# Substitutions in an antibody Fv against a YfiR family protein

The target was a YfiR family protein from a Burkholderiaceae bacterium.

Target sequence: MTKQALTRMLRRALVAVWLMPCLAAAQSVQENTLKAAFVYNFALFTEWPKKTSNAADSLTICFHADSDMRDVLGALDGKPVRNMVLKTRVLGALEQEVVNCNVLFIDRRDRHHWHAIRKKLAGTGVLTVTDDEDIGRGGAMIALSLSGSKMVFDIDQSAARQAGLVLSSKLLRLARTVR

Starting heavy (HC) and light (LC) chains, each numbered sequentially: VH: DVQLQESGPSLVKPSQTLSLTCSVTGDPLLSFFWSWIRKFPGNRLEYMGYVFFDGLTYYNPSLKSRISITRDTSKNQYYLDLNSVTTEDTATYYCANDNYGYWGQGTLVTVSA VL: DIVLTQSPATLSVTPGNSVSLSCRASQSVGDFLHWYQQKSHESPRLLIKFASTLDSGIPSRFSGSGSGTDFTLSINSVETEDFGMYFCQQDKSSTGTFGGGTKLEIK

A model of the two together, with the target as the first chain:
């Protein structure tokens, strides 16, 4: 651990003393914003199968309306990503049709439906990203988690390859685990 | 809009450590890879390495034992330390954000006795 | 490491003529191949991203093609402001390597 990391911890402790009532909400928003930045970068460093005559001019990230990530993922709408423009799509609570997504963010609210969603996505080019441990173990391609205070991610490269997706070695090297 | 600016010494003696700072302004949220690149006399570009936003680093194997790249997120700065320099390290040094193709202005560092 | 080999090393052209610059990768980089222009005393300028997409503000006389291992930057009707160095870069691997460059000079 560097001296700079220790200094940052001490500064946060001092801020916490003065702003304690708002600390939990501020940390929650900061964590979700960081997860959204990860999702954006996972999209940036993934290669999708090429279409035949028309290249897509947009890349669609999908998430359910009741996801904790709704607002921060929604804020990515319109941002450039590779040679495309990022589009966000809010899925209804009962909507199970996810094959039209390039990236699907799944959290614990989809835990009961994950097996069915995964079957629908079999053989499609949908990158599945979760922050839920059970969904990650259940075969999502990228699983975000906290290890101490640090955001880490695990990659199921076999699942991504079966979907025809190529993940950059940049991401593979930074992953905590690759299987 | 992201803007990058290098700062540090223009002259370093052999065997010393070259230390540079890159100051970043704009919205760095979506930029995960903070890089150093150098251009040698003769126009050859070398990717030196990067720091990932969480502190993980990757270094060009040719520099691995001599290079350190660190980041201070509270200052929106990241740093290059290159140890044990020789005249072969004379180059223009750039900081760059790989995700968006943004480059600093570049700073020439000369290594000579 | 992925090696990028650019050819030719120097290309002399009369303004108004068209040219093509080659970049060959030692292994597939998909479309993670980018082209930069660097004029004397300037920082590199991104021209083409992801093999074929023009960066914002780049004149349409520039174009890129290729995928995998063989890539081409084309300049239709070269203008005097186009002379300088051209580099390809891949960022599929962590090294993010550059090619050796092609110098475009006036004939």

All structures and binding outcomes here were predicted by computation, and none was measured.

## 1. HC position 99 and LC position 92

The first variant combined N to A at HC position 99 with K to L at LC position 92. HC N99 had hydrogen-bonded to target N41 and touched L44, while LC K92 made backbone hydrogen bonds with target S168 and S169.

With both substitutions, predicted binding weakened relative to the baseline, the best design so far. No reliable pose emerged. Alanine cannot replace the asparagine's hydrogen bond, but either change could have been responsible.

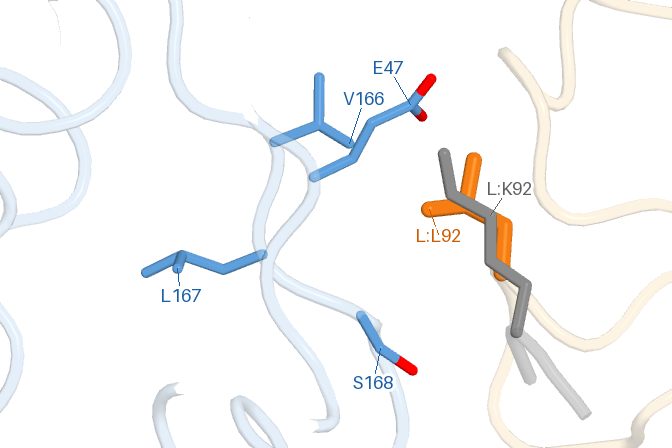
K to L at LC position 92 near target E47, V166, L167 and S168, with the old side chain gray, the new one orange and the target blue. Throughout, dashed lines are the polar contacts of just the one model drawn; the text goes by what most predictions agree on, which may be fewer bonds.

## 2. HC position 33

The substitution was F to L at HC position 33, in CDR-H1, where the ring lay against target F45, K170 and L174.

Predicted binding trailed that of the baseline, and the pose was uncertain. Leucine, though hydrophobic, probably fitted this patch less well than a flat ring.

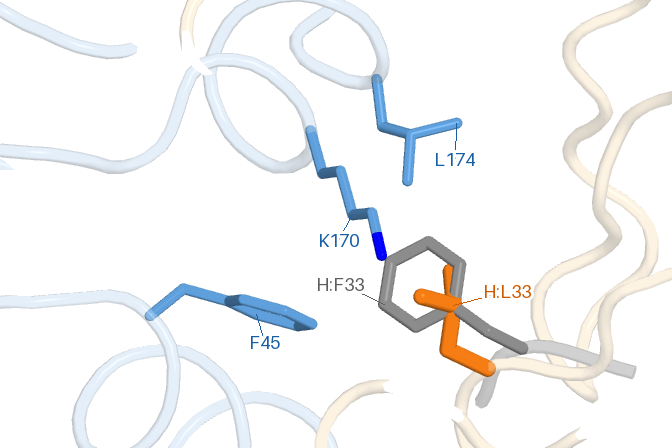
F to L at HC position 33, with target F45, K170 and L174.

## 3. HC position 98 and LC position 94

D to S at HC position 98 accompanied S to A at LC position 94. HC D98 had formed a salt bridge with target K170, whereas LC S94 only grazed target S169, K170 and R173.

The computed effect on binding was unfavorable, with no dependable pose. Losing the charge pair was a plausible cause, although neither substitution was tested alone.

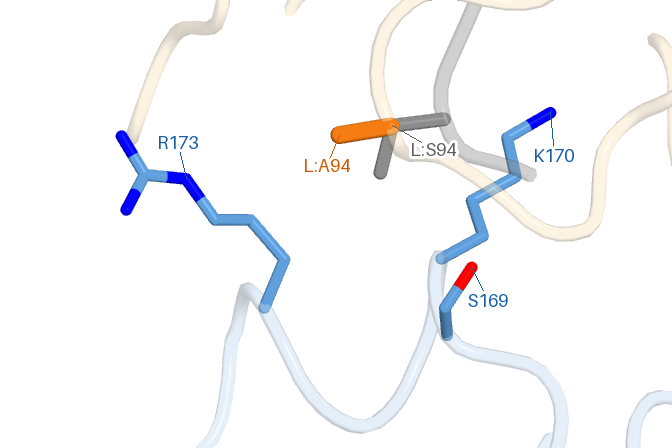
S to A at LC position 94, with target S169, K170 and R173.

## 4. LC position 93

This variant carried S to T at LC position 93, a CDR-L3 residue that brushed target S169 and K170.

The substitution left the predicted hold on the target about as it was. Threonine still skimmed S169, suggesting that the extra methyl group mattered little. The baseline kept serine.

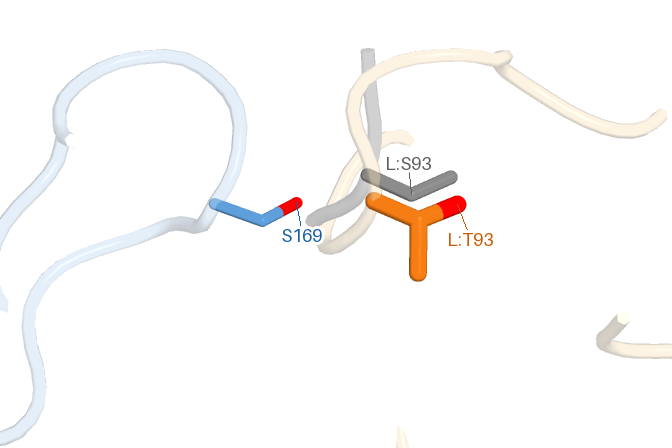
S to T at LC position 93, beside target S169.

## 5. HC position 32

Next came F to Q at HC position 32, whose ring rested on A37, F38 and N41 of a target helix.

This variant was predicted to bind far worse and could not be placed reliably. A flexible, polar amide was probably a poor match for the nonpolar surface of A37 and F38.

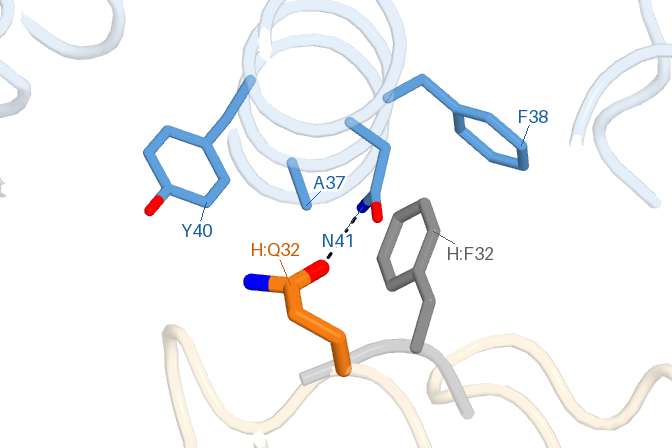
F to Q at HC position 32, with target A37, F38, Y40 and N41.

## 6. HC position 30

L to I at HC position 30 altered a side chain that contacted target Y40 and K79.

The substitution rendered the modelled binder less sticky, and its pose was unresolved. Isoleucine branches closer to the backbone than leucine, so shape may have mattered as well as hydrophobicity.

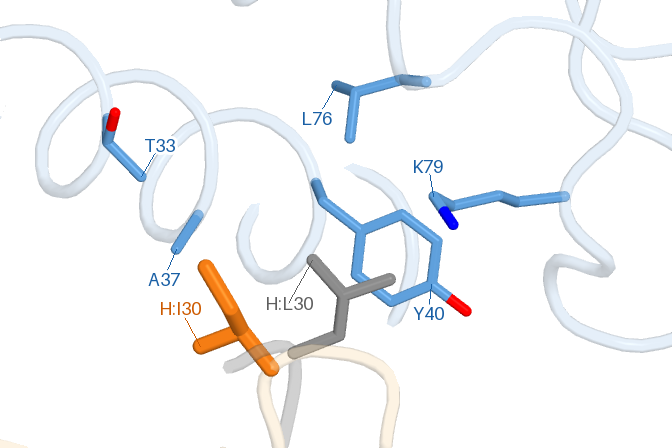
L to I at HC position 30, laid onto the baseline pose, with target T33, A37, Y40, L76 and K79.

## 7. LC position 94

S to Y at LC position 94 enlarged a residue that had only slight contact with target S169, K170 and R173.

With tyrosine, predicted binding weakened. The ring may have been difficult to accommodate, but no trustworthy pose was available to show this.

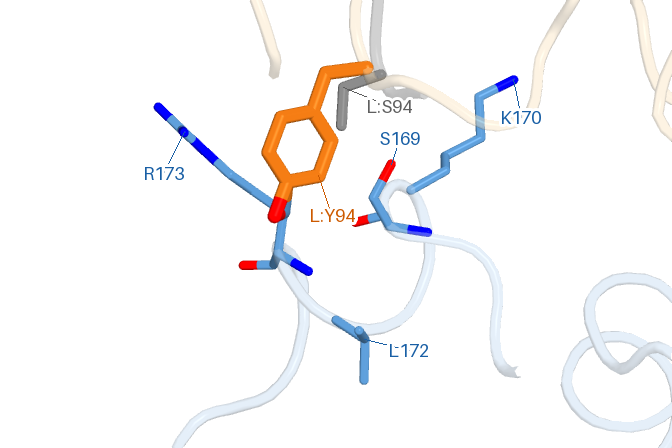
S to Y at LC position 94, with target S169, K170, L172 and R173.

## 8. LC position 32

F to S at LC position 32 removed a CDR-L1 ring that lay against target F45 and R82.

Computed binding fell far behind the baseline, leaving the pose in doubt. Serine presumably could not cover the surface that phenylalanine had buried.

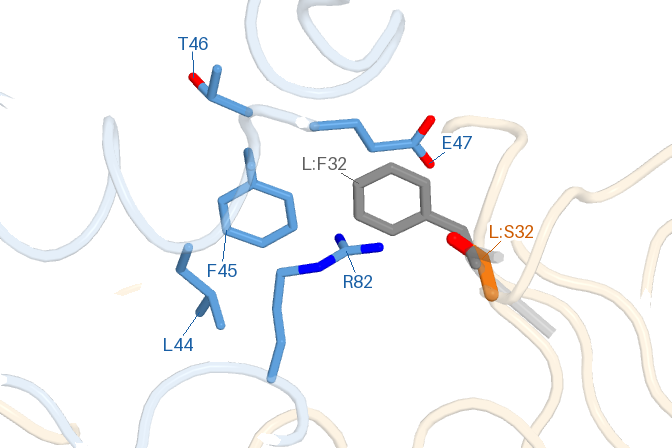
F to S at LC position 32, with target L44, F45, T46, E47 and R82.

## 9. HC position 98 and LC position 49

D to W at HC position 98 was paired with K to Y at LC position 49. HC D98 was the salt-bridge partner of target K170, and the framework residue LC K49 lightly touched target R82.

The predicted effect was strongly unfavorable, and no convincing pose was found. As in variant 3, the acidic side chain was gone, but added bulk at either site could also have contributed.

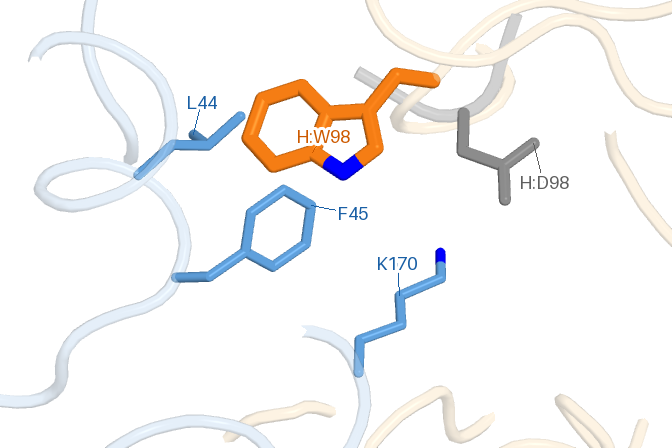
D to W at HC position 98, laid onto the baseline pose, with target L44, F45 and K170.

## 10. HC position 52

The substitution was F to L at HC position 52, in CDR-H2, where the ring contacted target F38 and L174.

It left the predicted grip looser and the pose unsettled. The smaller leucine may have filled the space between these hydrophobic residues less completely.

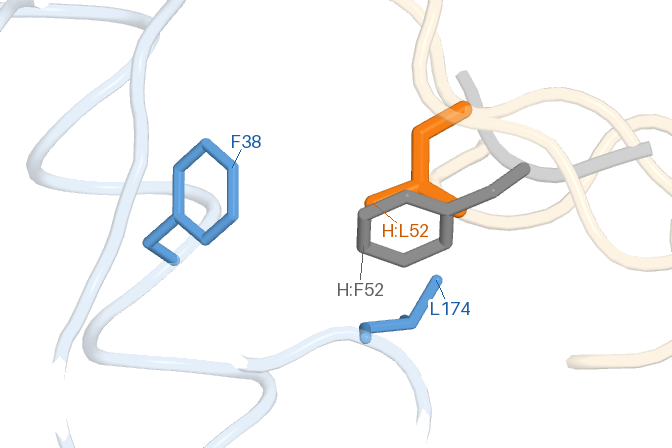
F to L at HC position 52, with target F38 and L174.

## 11. HC position 33

F to Y at HC position 33 added a hydroxyl to the ring that met target F45, K170 and L174.

The variant was expected to bind worse and lacked a reliable pose. Since leucine had also fared worse, this site seemed to need both phenylalanine's shape and its nonpolar tip.

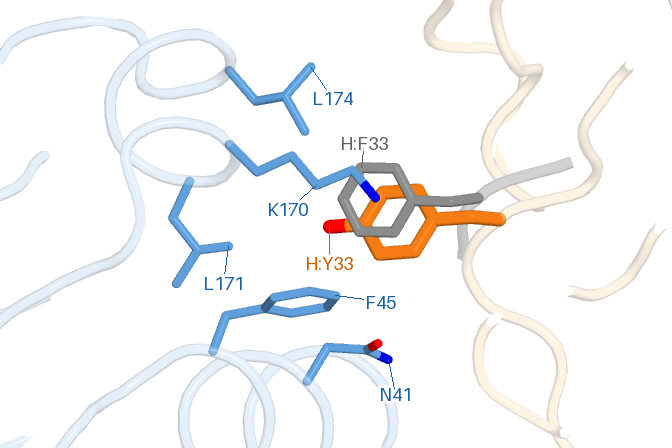
F to Y at HC position 33, laid onto the baseline pose, with target N41, F45, K170, L171 and L174.

## 12. HC position 99

N to Y at HC position 99 replaced the CDR-H3 amide that hydrogen-bonded to target N41 and touched L44.

This made the modelled binder much less sticky, with no clear placement. Tyrosine probably could not reproduce the compact polar contact, which the alanine of variant 1 would also have lacked.

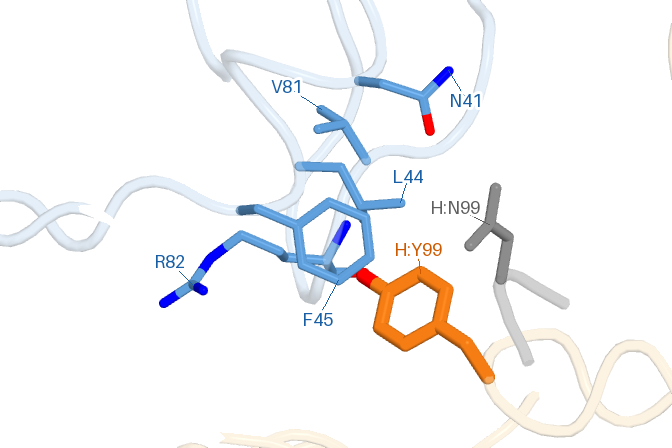
N to Y at HC position 99, laid onto the baseline pose, with target N41, L44, F45, V81 and R82.

## 13. HC position 53 and LC position 92

F to L at HC position 53 came with K to Y at LC position 92. HC F53 had rested on target L34 and F38, and LC K92 made backbone hydrogen bonds with target S168 and S169.

With this pair, predicted binding improved greatly, and both substitutions entered the baseline. HC L53 barely reached target L34. LC Y92 packed against target S168 and S169 and formed backbone-to-backbone hydrogen bonds with S169 and K170. Elsewhere, HC L30 gained contact with target L76, HC Y50 with target L174, and LC D31 with target E47. The tyrosine may have steadied CDR-L3 against the target backbone, though this variant could not separate the two changes.

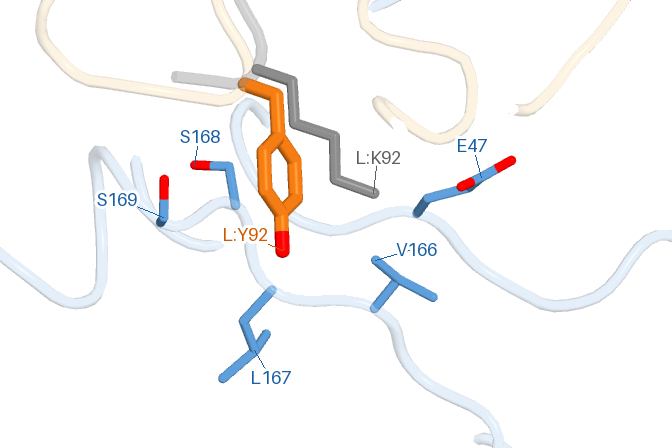
K to Y at LC position 92, with target E47, V166, L167, S168 and S169.

## 14. HC position 32

F to Y at HC position 32 modified the ring lying on target A37, F38 and N41.

Predicted binding trailed the new baseline. The tyrosine contacted target Y40 instead of F38. HC F52 and L53 gained contacts along the same helix, but HC L30 lost its packing on target A37 and L76 and its backbone hydrogen bond to N41. Like glutamine, tyrosine brought polarity to a site that apparently preferred a nonpolar ring.

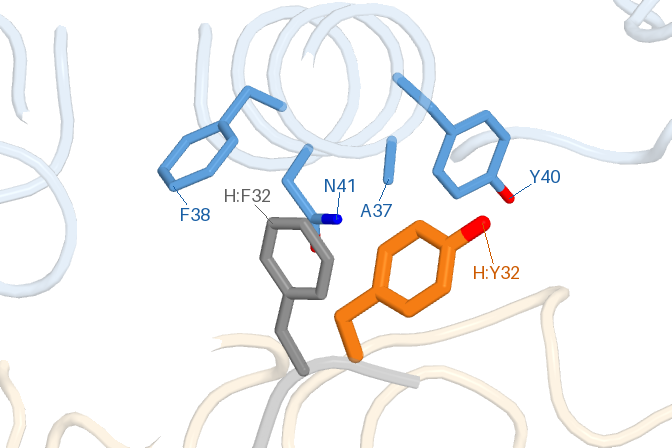
F to Y at HC position 32, with target A37, F38, Y40 and N41.

## 15. HC position 53

L to F at HC position 53 restored the starting residue where leucine had only grazed target L34.

Computed binding was better, and this variant became the baseline. The ring again covered target L34 and F38, apparently outweighing lost packing between HC Y50, F52 and D54 and target L174, F38 and K150, respectively. LC Y92 was now the only difference from the start, so the earlier gain could be credited to it.

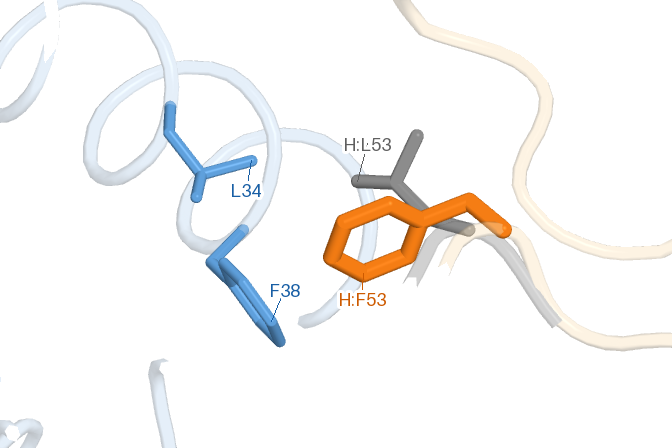
L to F at HC position 53, with target L34 and F38.

## 16. LC positions 30 and 31

G to H at LC position 30 was combined with D to V at LC position 31. LC G30 had brushed target E47. LC D31 formed a salt bridge with target R82 and a backbone hydrogen bond with E47, despite sharing the latter's negative charge.

The pair left the predicted hold much looser. LC H30 reached target V166, and LC Y92 gained a backbone hydrogen bond to target S168. LC V31 kept only its packing on target E47, however, and LC F32 lost target T46. The missing polar contacts may have outweighed any relief from repulsion, though replacing the flexible glycine could also have hurt.

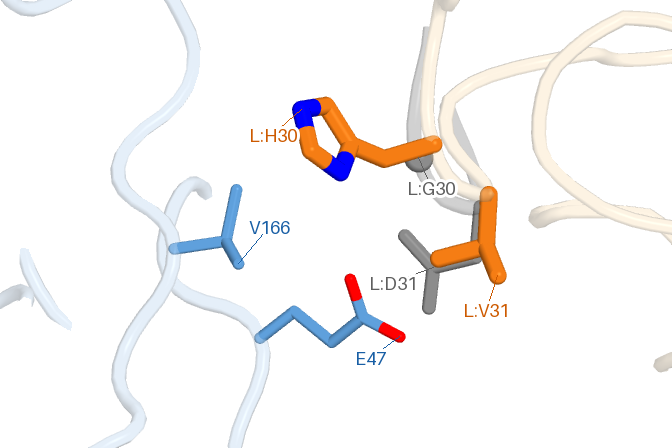
G to H at LC position 30 and D to V at LC position 31, with the old binder laid onto the new pose, near target E47 and V166.

## 17. LC position 32

F to G at LC position 32 removed a side chain that now contacted target F45, T46, E47 and S168.

This variant was predicted to bind far worse and had no dependable pose. As with serine, the likely cause was the loss of a broad packing surface.

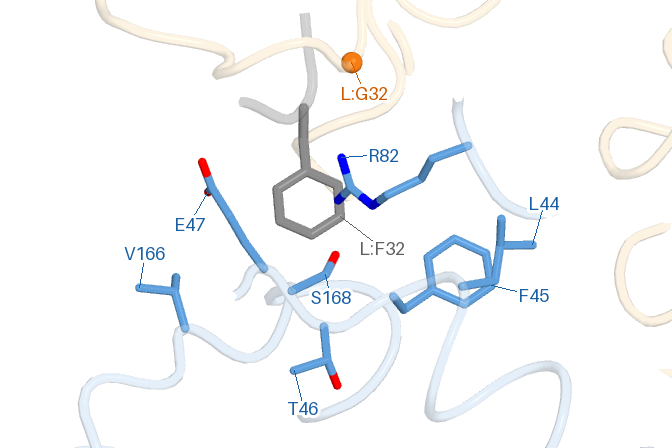
F to G at LC position 32, with target L44, F45, T46, E47, R82, V166 and S168.

## The resulting design

Variant 15 was the best overall. It differed from the start only by K to Y at LC position 92, had a confidently modelled interface and was predicted to bind far better.

Final sequences: VH: DVQLQESGPSLVKPSQTLSLTCSVTGDPLLSFFWSWIRKFPGNRLEYMGYVFFDGLTYYNPSLKSRISITRDTSKNQYYLDLNSVTTEDTATYYCANDNYGYWGQGTLVTVSA VL: DIVLTQSPATLSVTPGNSVSLSCRASQSVGDFLHWYQQKSHESPRLLIKFASTLDSGIPSRFSGSGSGTDFTLSINSVETEDFGMYFCQQDYSSTGTFGGGTKLEIK

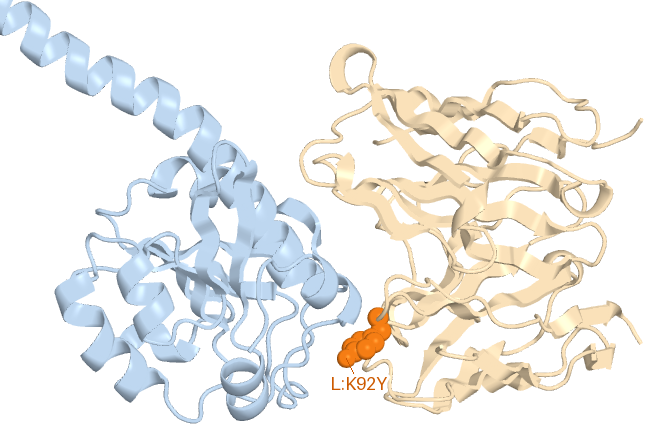
The final complex, with the target pale blue, the binder pale orange and the side chain that differs from the start as orange spheres.

## What the target wanted from a binder

The predictions favored phenylalanine at HC positions 32, 33, 52 and 53, covering the helical target surface around L34, A37, F38, F45 and L174, with leucine at HC position 30 beside target Y40. On the LC, they favored phenylalanine at position 32 against target F45 to E47, and tyrosine at position 92 against target S168 to K170.

They also supported keeping HC N99 and, less directly, the acidic HC D98 and LC D31, which were changed only alongside other residues. Of these three, only LC D31 remained a clear contact in the final model, paired with target R82.

LC position 93 tolerated threonine. The predictions argued against shrinking the interface rings, adding hydroxyls at HC positions 32 and 33, or placing tyrosine at HC position 99 or LC position 94.